Designing a nanobody against 6-carboxy-5,6,7,8-tetrahydropterin synthase

The target was a bacterial enzyme, 6-carboxy-5,6,7,8-tetrahydropterin synthase. Its site consisted of a beta strand with neighbouring helices and loops.

Target sequence: MYVRGEKMKVKIGKEFVWQMSHRLPFHKGLCSNIHGHTYKLRVSIVGEPDENGFLIDFYELMSAVQPIIDQLDHSFVVDSNDTEVIEFLRKNNFRYVIIPSTTTSENLAFWIANQIVEKFQKYPNLEKLIVRFYETFDSFAEVELPLR

Starting nanobody: QVQLQESGGGLVQAGGSLRLSCAASGRLFSLMPMGWYRQAPGKEREFVATINVDGDTNYADSVKGRFTISRDNAKNTVYLQMNSLKPEDTAVYYCAATTLYDPNLEYPKESEYLYWGQGTQVTVSS

This is the structural model for those sequences.
């Protein structure tokens, strides 16, 4: 029986950019108003290259992530508890996504990570998913999830 | 967090009926379009039925007139009543839900369903 020892770990990643609106109703500053951002997401995976030297094809990385980005793009992301905004969005037939938490960068990073993590679990050489969610060009929240 | 659990599958003779249930956890159910998909061994998953938050329904041509999707917001449950079952209806049936809304689409596409159950087996014998 052959037992493989640990090999070099490699990270690959891709960035995604989109437009989305939200508010933080509990916030004591301006973020309690409806507003929008140009968001950036960096999705990275870590693991051991396979026998051909790949973690996965960048196309596979893109195809795992792009669908959720497309669904968020030009949407209002809204906390399920923000019932007044939900009513407004439904009444006016606007595009939206409801999440079960406040729409902080931390929670959005976690929510996105959970939406995509299963798409990477089928690759036995991948060990970690890293989702970095930028609210501004230099401010981010980052979530790491084990794939193994 | 939204979790979906199907039940009601089993073995039934051709011409028979089954009622599938899908229980949803959490408080978002009344805001979620719901759907049923099925996958036979060796085949791609295919659309069966969808119901939006207003109760409007849409069906695959292969089940139209035989299957009825419905929802009960008080019980956080969506149902699929399957009548006049045929051997070709044999598949694993999956419940799906989403909290995404796109005003340009009458019903979510398969890729727009964010939450999926683990499936329930339906077997129709001749």
């Amino acid at each position: 029986m052959y037992v493989r020892g640990e090999k070099m770990k490699v990270k690959i990643g891709k960035e995604f950019v989109w437009q989305m609106s939200h508010r933080l109703p509990f916030h004591k500053g301006l973020c309690s108003n409806i507003h929008g951002h140009t968001y950036k997401l960096r999705v990275s995976i870590v693991g051991e290259p396979d026998e051909n030297g790949f973690l996965i094809d960048f196309y596979e990385l893109m195809s795992a992530v792009q669908p959720i980005i497309d669904q968020l793009d030009h949407s209002f992301v809204v906390d399920s508890n923000d019932t007044e905004v939900i009513e407004f969005l439904r009444k006016n037939n606007f595009r939206y996504v409801i999440i079960p938490s406040t729409t902080t960068s931390e929670n959005l990073a976690f929510w996105i990570a959970n939406q995509i993590v299963e798409k990477f679990q089928k690759y036995p050489n991948l060990e970690k998913l890293i989702v970095r969610f930028y609210e501004t060009f230099d401010s981010f929240a980052e979530v790491e999830l084990p794939l193994r | 967090q939204v979790q979906l659990q199907e039940s009601g599958g089993g073995l039934v003779q051709a011409g028979g009926s089954l009622r599938l249930s899908c229980a949803a956890s959490g408080r978002l159910f009344s805001l979620m379009p719901m759907g049923w998909y099925r996958q036979a061994p060796g085949k791609e998953r295919e659309f069966v039925a969808t119901i939006n938050v207003d109760g409007d329904t849409n069906y695959a041509d292969s089940v139209k007139g035989r299957f009825t999707i419905s929802r009960d917001n008080a019980k956080n449950t969506v149902y699929l009543q399957m009548n006049s079952l045929k051997p070709e209806d044999t598949a694993v049936y999956y419940c799906a839900a989403t909290t995404l809304y796109d005003p340009n689409l009458e019903y979510p596409k398969e890729s727009e369903y964010l939450y999926w159950g683990q499936g329930t087996q339906v077997t129709v014998s001749s």

Every structure here was computed, and every verdict on binding is a prediction from a modelled interface, not a measurement. Numbering runs sequentially along each chain rather than by an antibody scheme. Each round mutated the parent, the best nanobody so far.

Round 1 tried T99M+L100S+P103A+E112N in CDR3. Thr99 had hydrogen-bonded to target Ile98, Leu100 had packed against target Gln71 and Val97, Pro103 had covered target Asn93, Phe94 and Arg95, and Glu112 had grazed target Gln71. The predicted effect was negative. Ser100 and Asn112 engaged Gln71, but Met99 lost a hydrogen bond and Ala103 kept almost no contact, losses that may have outweighed the gains.

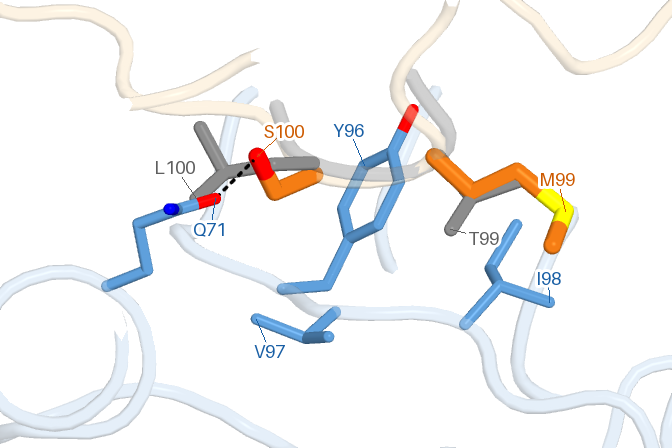
T99M and L100S near target Gln71, Val97 and Ile98, with old side chains gray, new ones orange and target residues blue. These views use one predicted model apiece and draw its polar contacts as dashes; a bond that most other predictions lack is treated as absent in the text.

Round 2 made L28V in CDR1, where leucine had rested on target Ser80. The modelled interface was essentially unchanged, and the parent stayed. Valine kept that contact, so the longer side chain seemed unnecessary.

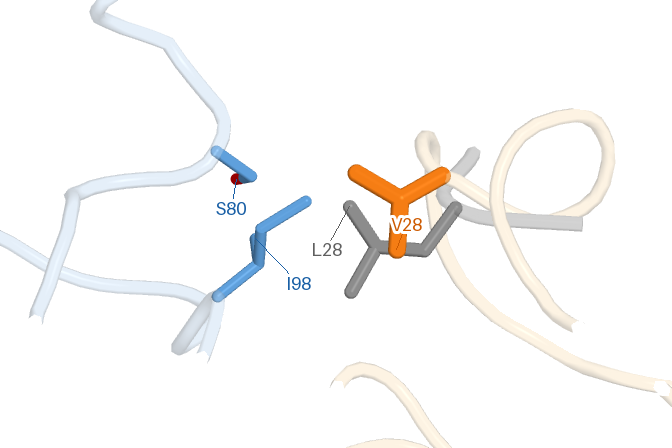
L28V beside target Ser80 and Ile98.

Round 3 combined L28N+L31Y+Y101M+L114W. Leu28 had touched target Ser80, Leu31 target Ile86 and Ile98, and Leu114 target Trp111, while Tyr101 had lain against target Asn93, Phe94 and Tyr96. The set was computed to be neutral. Asn28, Tyr31 and Trp114 added packing and hydrogen-bonded to target Ser80, Glu87 and Gln71 respectively, but Met101 held only Tyr96. Gains and losses may have cancelled.

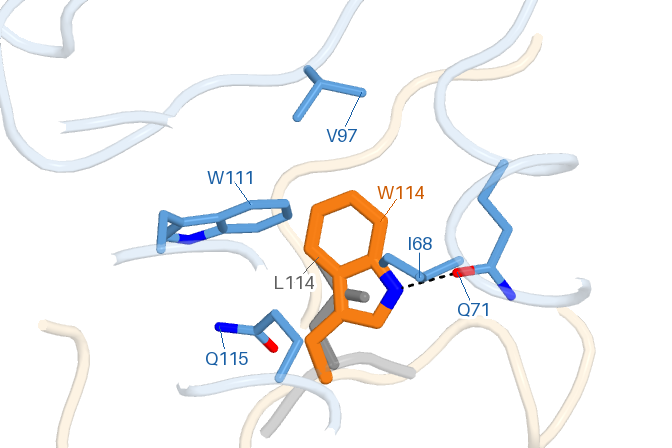
L114W among target Ile68, Gln71, Val97 and Trp111.

Round 4 introduced L31G+L100H+D102G+S111K. The leucines had covered target Ile86, Ile98, Gln71 and Val97, Asp102 had formed a salt bridge with target Arg95, and the Ser111 backbone had bonded to target Gln71. The predicted effect was strongly negative. No reliable complex emerged, so blaming lost hydrophobic packing and charge pairing remains a guess.

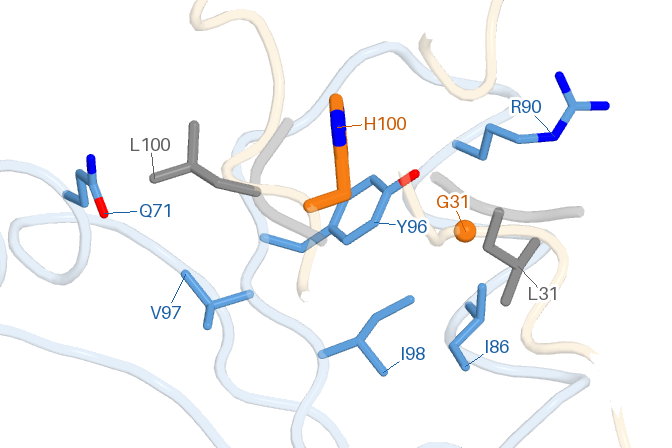
L100H and L31G with target Gln71, Ile86, Val97 and Ile98.

Round 5 paired V53I+L114Q. Val53 in CDR2 had only brushed target Arg90, and Leu114 had leaned on target Trp111. The modelled interface improved, and this became the parent. Ile53 still hardly reached Arg90, whereas Gln114 kept the packing and hydrogen-bonded to target Gln71. Pairing two amides plausibly helped, although neither mutation was tested alone.

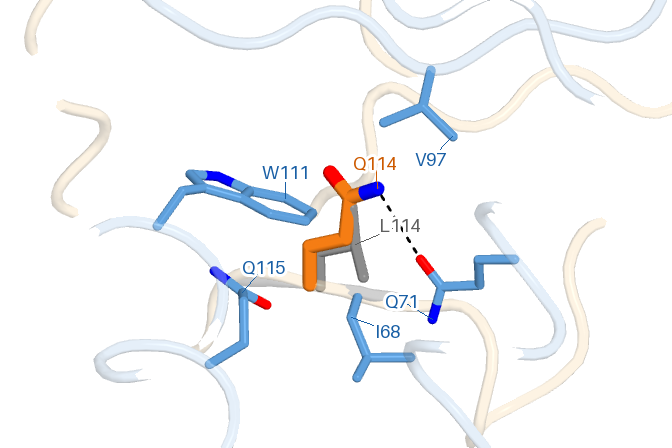
L114Q near target Gln71 and Trp111.

Round 6 tested R27Y+I53E+L100D+Q114H. Arg27 had hydrogen-bonded to target Ser80 and Asn81, Ile53 had skimmed target Arg90, and Leu100 and Gln114 had shared target Gln71 while touching target Val97 and Trp111 respectively. This was computed to be highly unfavorable. The nanobody could not be placed with confidence; a carboxylate against hydrophobic Val97 is one possible cause.

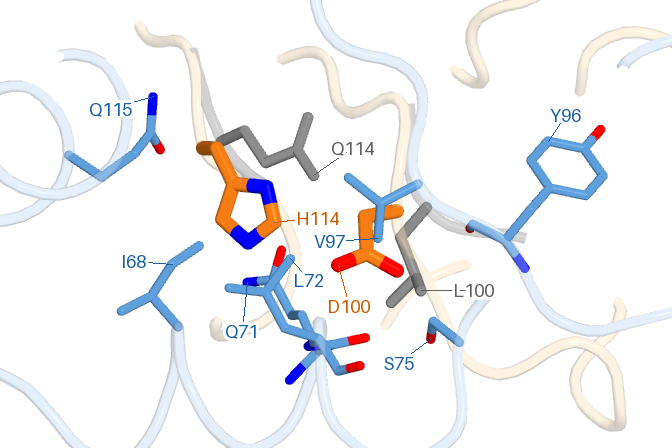
L100D and Q114H, overlaid on the parent's pose, near target Gln71 and Val97.

Round 7 made E112H, replacing a glutamate that had scarcely met target Gln71. The predicted effect was positive, and the mutation was carried forward. His112 bonded to Gln71 through its backbone, while binder Pro103 slipped off target Asn93. The benefit may therefore have come from how the loop sat rather than from the imidazole itself.

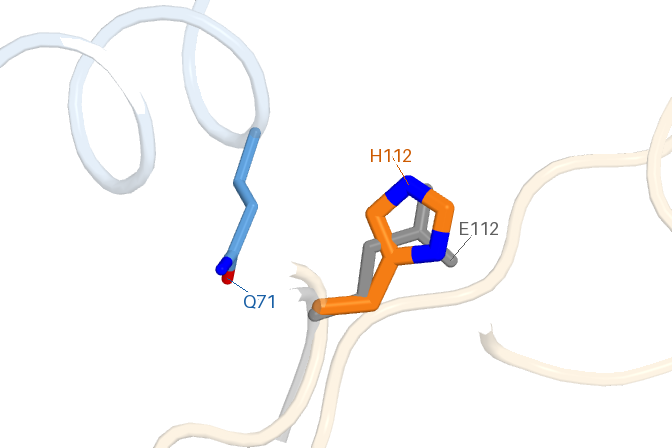
E112H beside target Gln71.

Round 8 brought L28F+L100I+D102F+P103L. Leu28 had touched target Ser80 and Pro100, Leu100 target Gln71 and Val97, and both Asp102 and Pro103 target Arg95. The modelled interface deteriorated sharply, leaving no trustworthy geometry. As in round 4, the acid paired with Arg95 was gone, which makes its removal a suspect without isolating it.

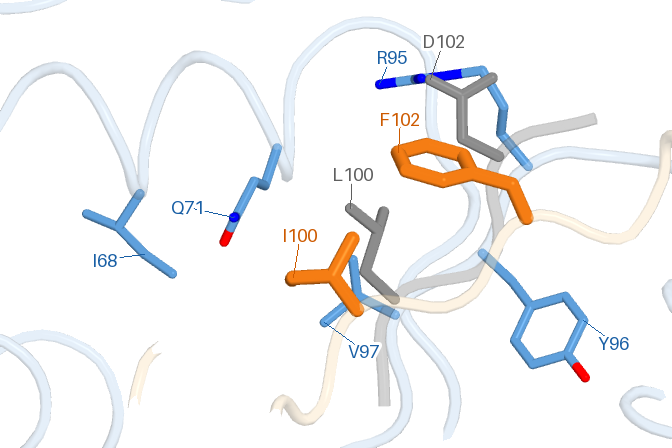
L100I and D102F near target Gln71, Arg95 and Val97.

Round 9 examined L100F, at the leucine lying against target Gln71 and Val97. The prediction hardly moved, and the parent was retained. Phenylalanine kept both contacts and also reached target Arg95, suggesting room for a ring but little reward for it alone.

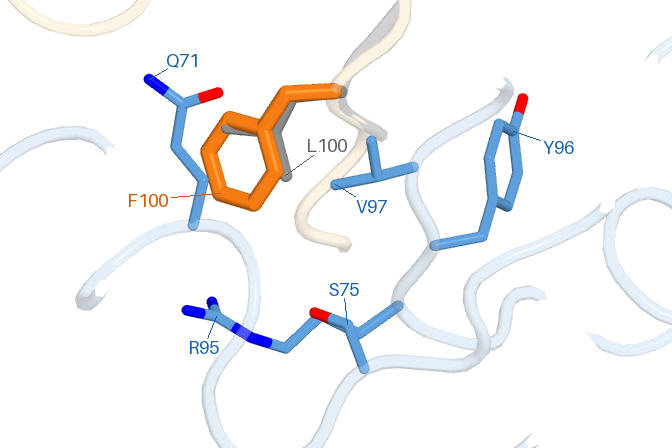
L100F among target Gln71, Arg95 and Val97.

Round 10 tried S111L, where serine had made a backbone hydrogen bond to target Gln71. It was computed to be neutral. Leucine preserved the bond, as a main-chain interaction allows, and its added contact with target Pro67 apparently mattered little.

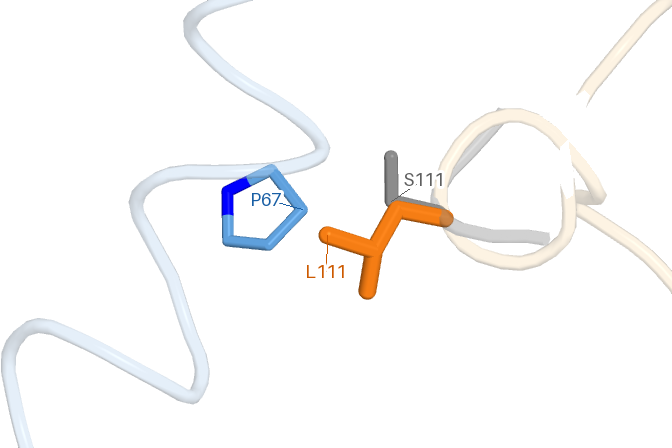
S111L beside target Pro67.

Round 11 joined N104R+H112D. Asn104 had lacked a steady partner, and the His112 backbone had bonded to target Gln71. The modelled interface held level. Asp112 kept the bond and binder Pro103 regained target Asn93 and Phe94, but Arg104 put positive charge near target Arg95, possibly offsetting that packing.

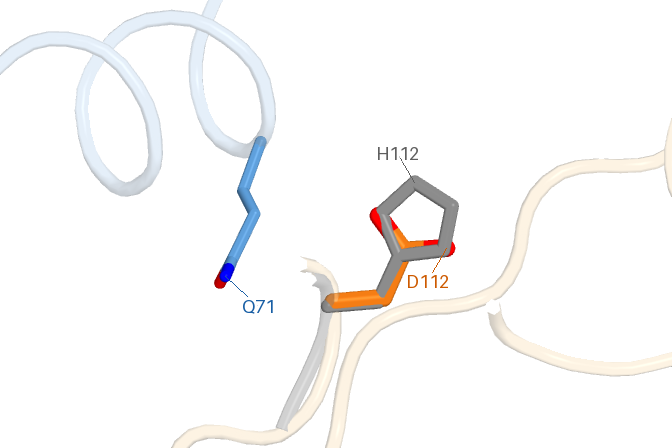
H112D beside target Gln71.

Round 12 took N104R alone, again replacing the unengaged asparagine. The predicted effect was negligible, so the parent stood. Arg104 again approached target Arg95, while binder Asp102 and Pro103 gained some packing. Any repulsion seemed mild or compensated.

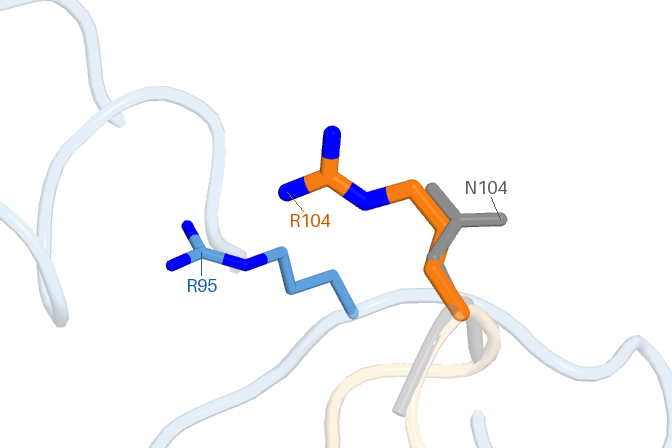
N104R near target Arg95.

Round 13 made L100V+Y101L. Leu100 had contacted target Gln71 and Val97; Tyr101 had spanned target Asn93, Phe94 and Tyr96, hydrogen-bonding to Asn93. The pair was computed to be very unfavorable. Val100 kept its partners, but Leu101 retained only Tyr96. Binder Gln114 and Tyr115 also let go of target Trp111, and Gln114 lost its bond to Gln71. A new salt bridge from binder Asp54 to target Arg90 did not compensate. Losing the ring may have hurt, but round 3 had absorbed that loss alongside other mutations, so the beta-branched valine could share the blame.

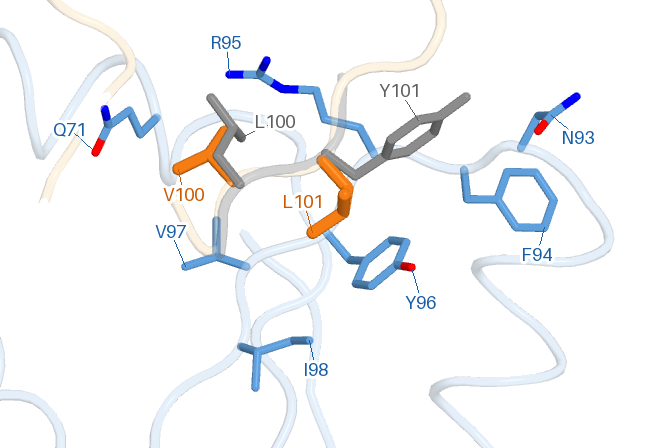
Y101L and L100V with target Asn93, Phe94, Tyr96 and Val97.

Round 14 tested Y101F+H112Y. Tyr101 had hydrogen-bonded to target Asn93 while packing there, and His112 had bonded to target Gln71. The modelled interface neither improved nor deteriorated. Both bonds disappeared, but Phe101 preserved the ring's packing, Tyr112 lay against target Asp70 and Gln71, and binder Asp54 paired with target Arg90. The ring at 101 probably mattered more than its hydroxyl.

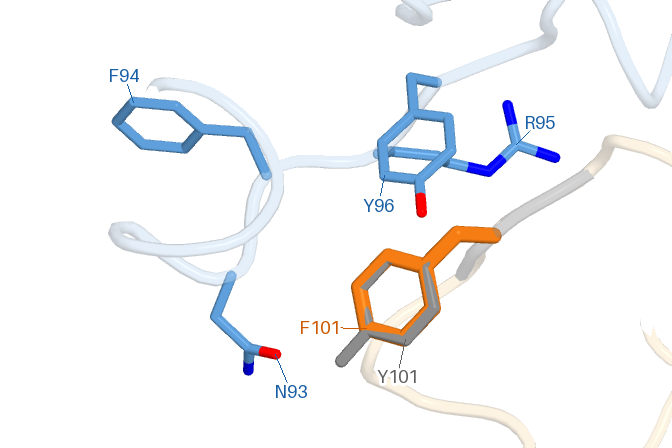
Y101F against target Asn93, Phe94 and Tyr96.

Round 15 combined P33N+L100F+N104R+H112D. Pro33 and Asn104 had made no lasting contact, Leu100 had touched target Gln71 and Val97, and His112 had bonded to that glutamine. The predicted effect was positive, making this the parent. Phe100 reached target Arg95, with Arg104 nearby, and Asp112 kept the backbone bond. Binder Ile53 and Asp54 engaged target Arg90, binder Leu31 replaced Leu28 on target Ser80, and binder Thr99 lost its main-chain pairing with target Ile98. The other three mutations had been neutral earlier, so Asn33 may have helped by relaxing CDR1, or the combination may have mattered. Asn33 had no steady partner, and the contacts cannot settle this.

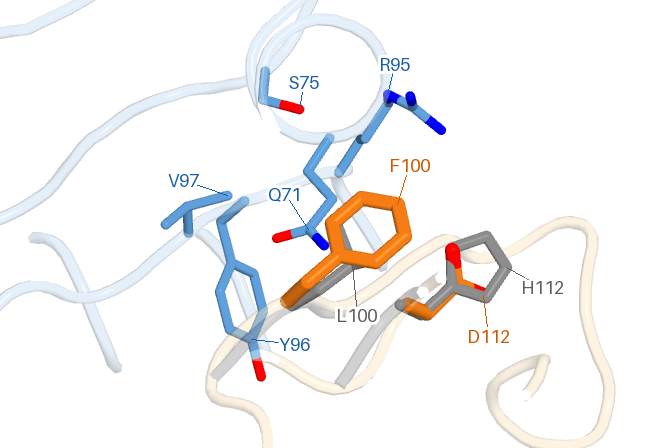
L100F and H112D near target Gln71, Arg95 and Val97.

Round 16 introduced T99N+F100D+D112P+Y115W. Thr99, Asp112 and Tyr115 had hydrogen-bonded to target Ile98, Gln71 and Trp111 respectively, and Phe100 had covered target Gln71, Arg95 and Val97. The modelled interface deteriorated severely. With no dependable structure the cause is uncertain, though aspartate again replaced a hydrophobic residue at 100, and proline could have distorted the loop.

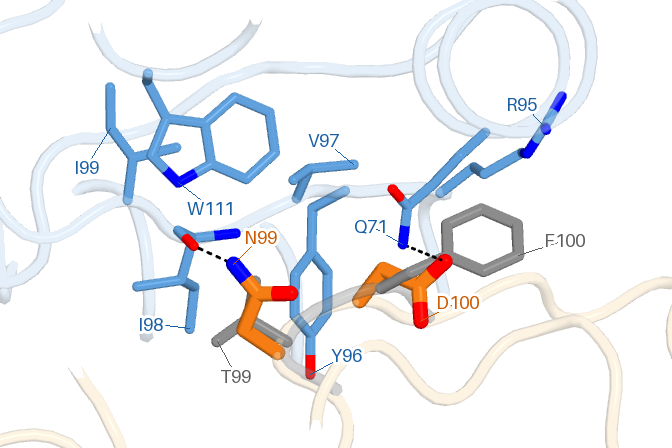
F100D and T99N with target Gln71, Arg95, Val97 and Ile98.

The best design came from round 15. It carried P33N+V53I+L100F+N104R+E112D+L114Q relative to the start, and its confidently modelled interface was predicted to be far more favorable.

Final sequence: QVQLQESGGGLVQAGGSLRLSCAASGRLFSLMNMGWYRQAPGKEREFVATINIDGDTNYADSVKGRFTISRDNAKNTVYLQMNSLKPEDTAVYYCAATTFYDPRLEYPKESDYQYWGQGTQVTVSS

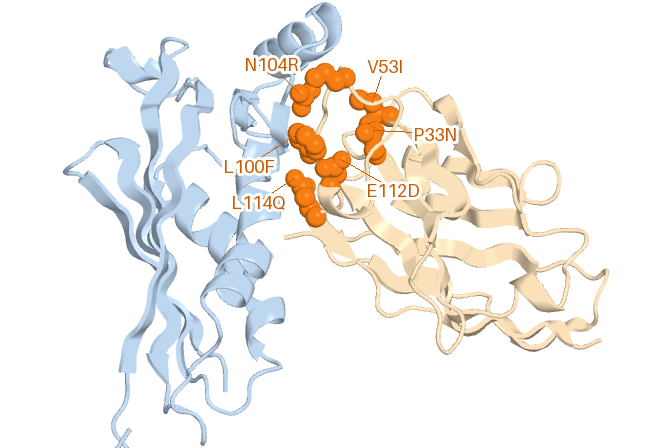
The final complex, with the target pale blue, the nanobody pale orange and side chains that differ from the start as orange spheres.

The predictions favor a binder that lays CDR3 along the target strand from Tyr96 to Ile98. In that loop they favor threonine at 99 to bond with Ile98, leucine or phenylalanine at 100 over target Val97, an aromatic ring at 101 against target Asn93 and Phe94, and aspartate at 102 with proline at 103 to hold target Arg95. Around this core, the preferred design used Gln114 and Tyr115 against target Trp111, Gln114 and the backbones of 111 and 112 against target Gln71, Leu31 on target Ile98, and Ile53 and Asp54 at target Arg90. Binder positions 28, 104 and 111 were tolerant, and 112 accepted histidine or aspartate in place of glutamate. The predictions argue against polar or charged residues at 100, removal of the acid at 102, and shrinking 100 and 101 together, although each warning rests on mutations made in combination.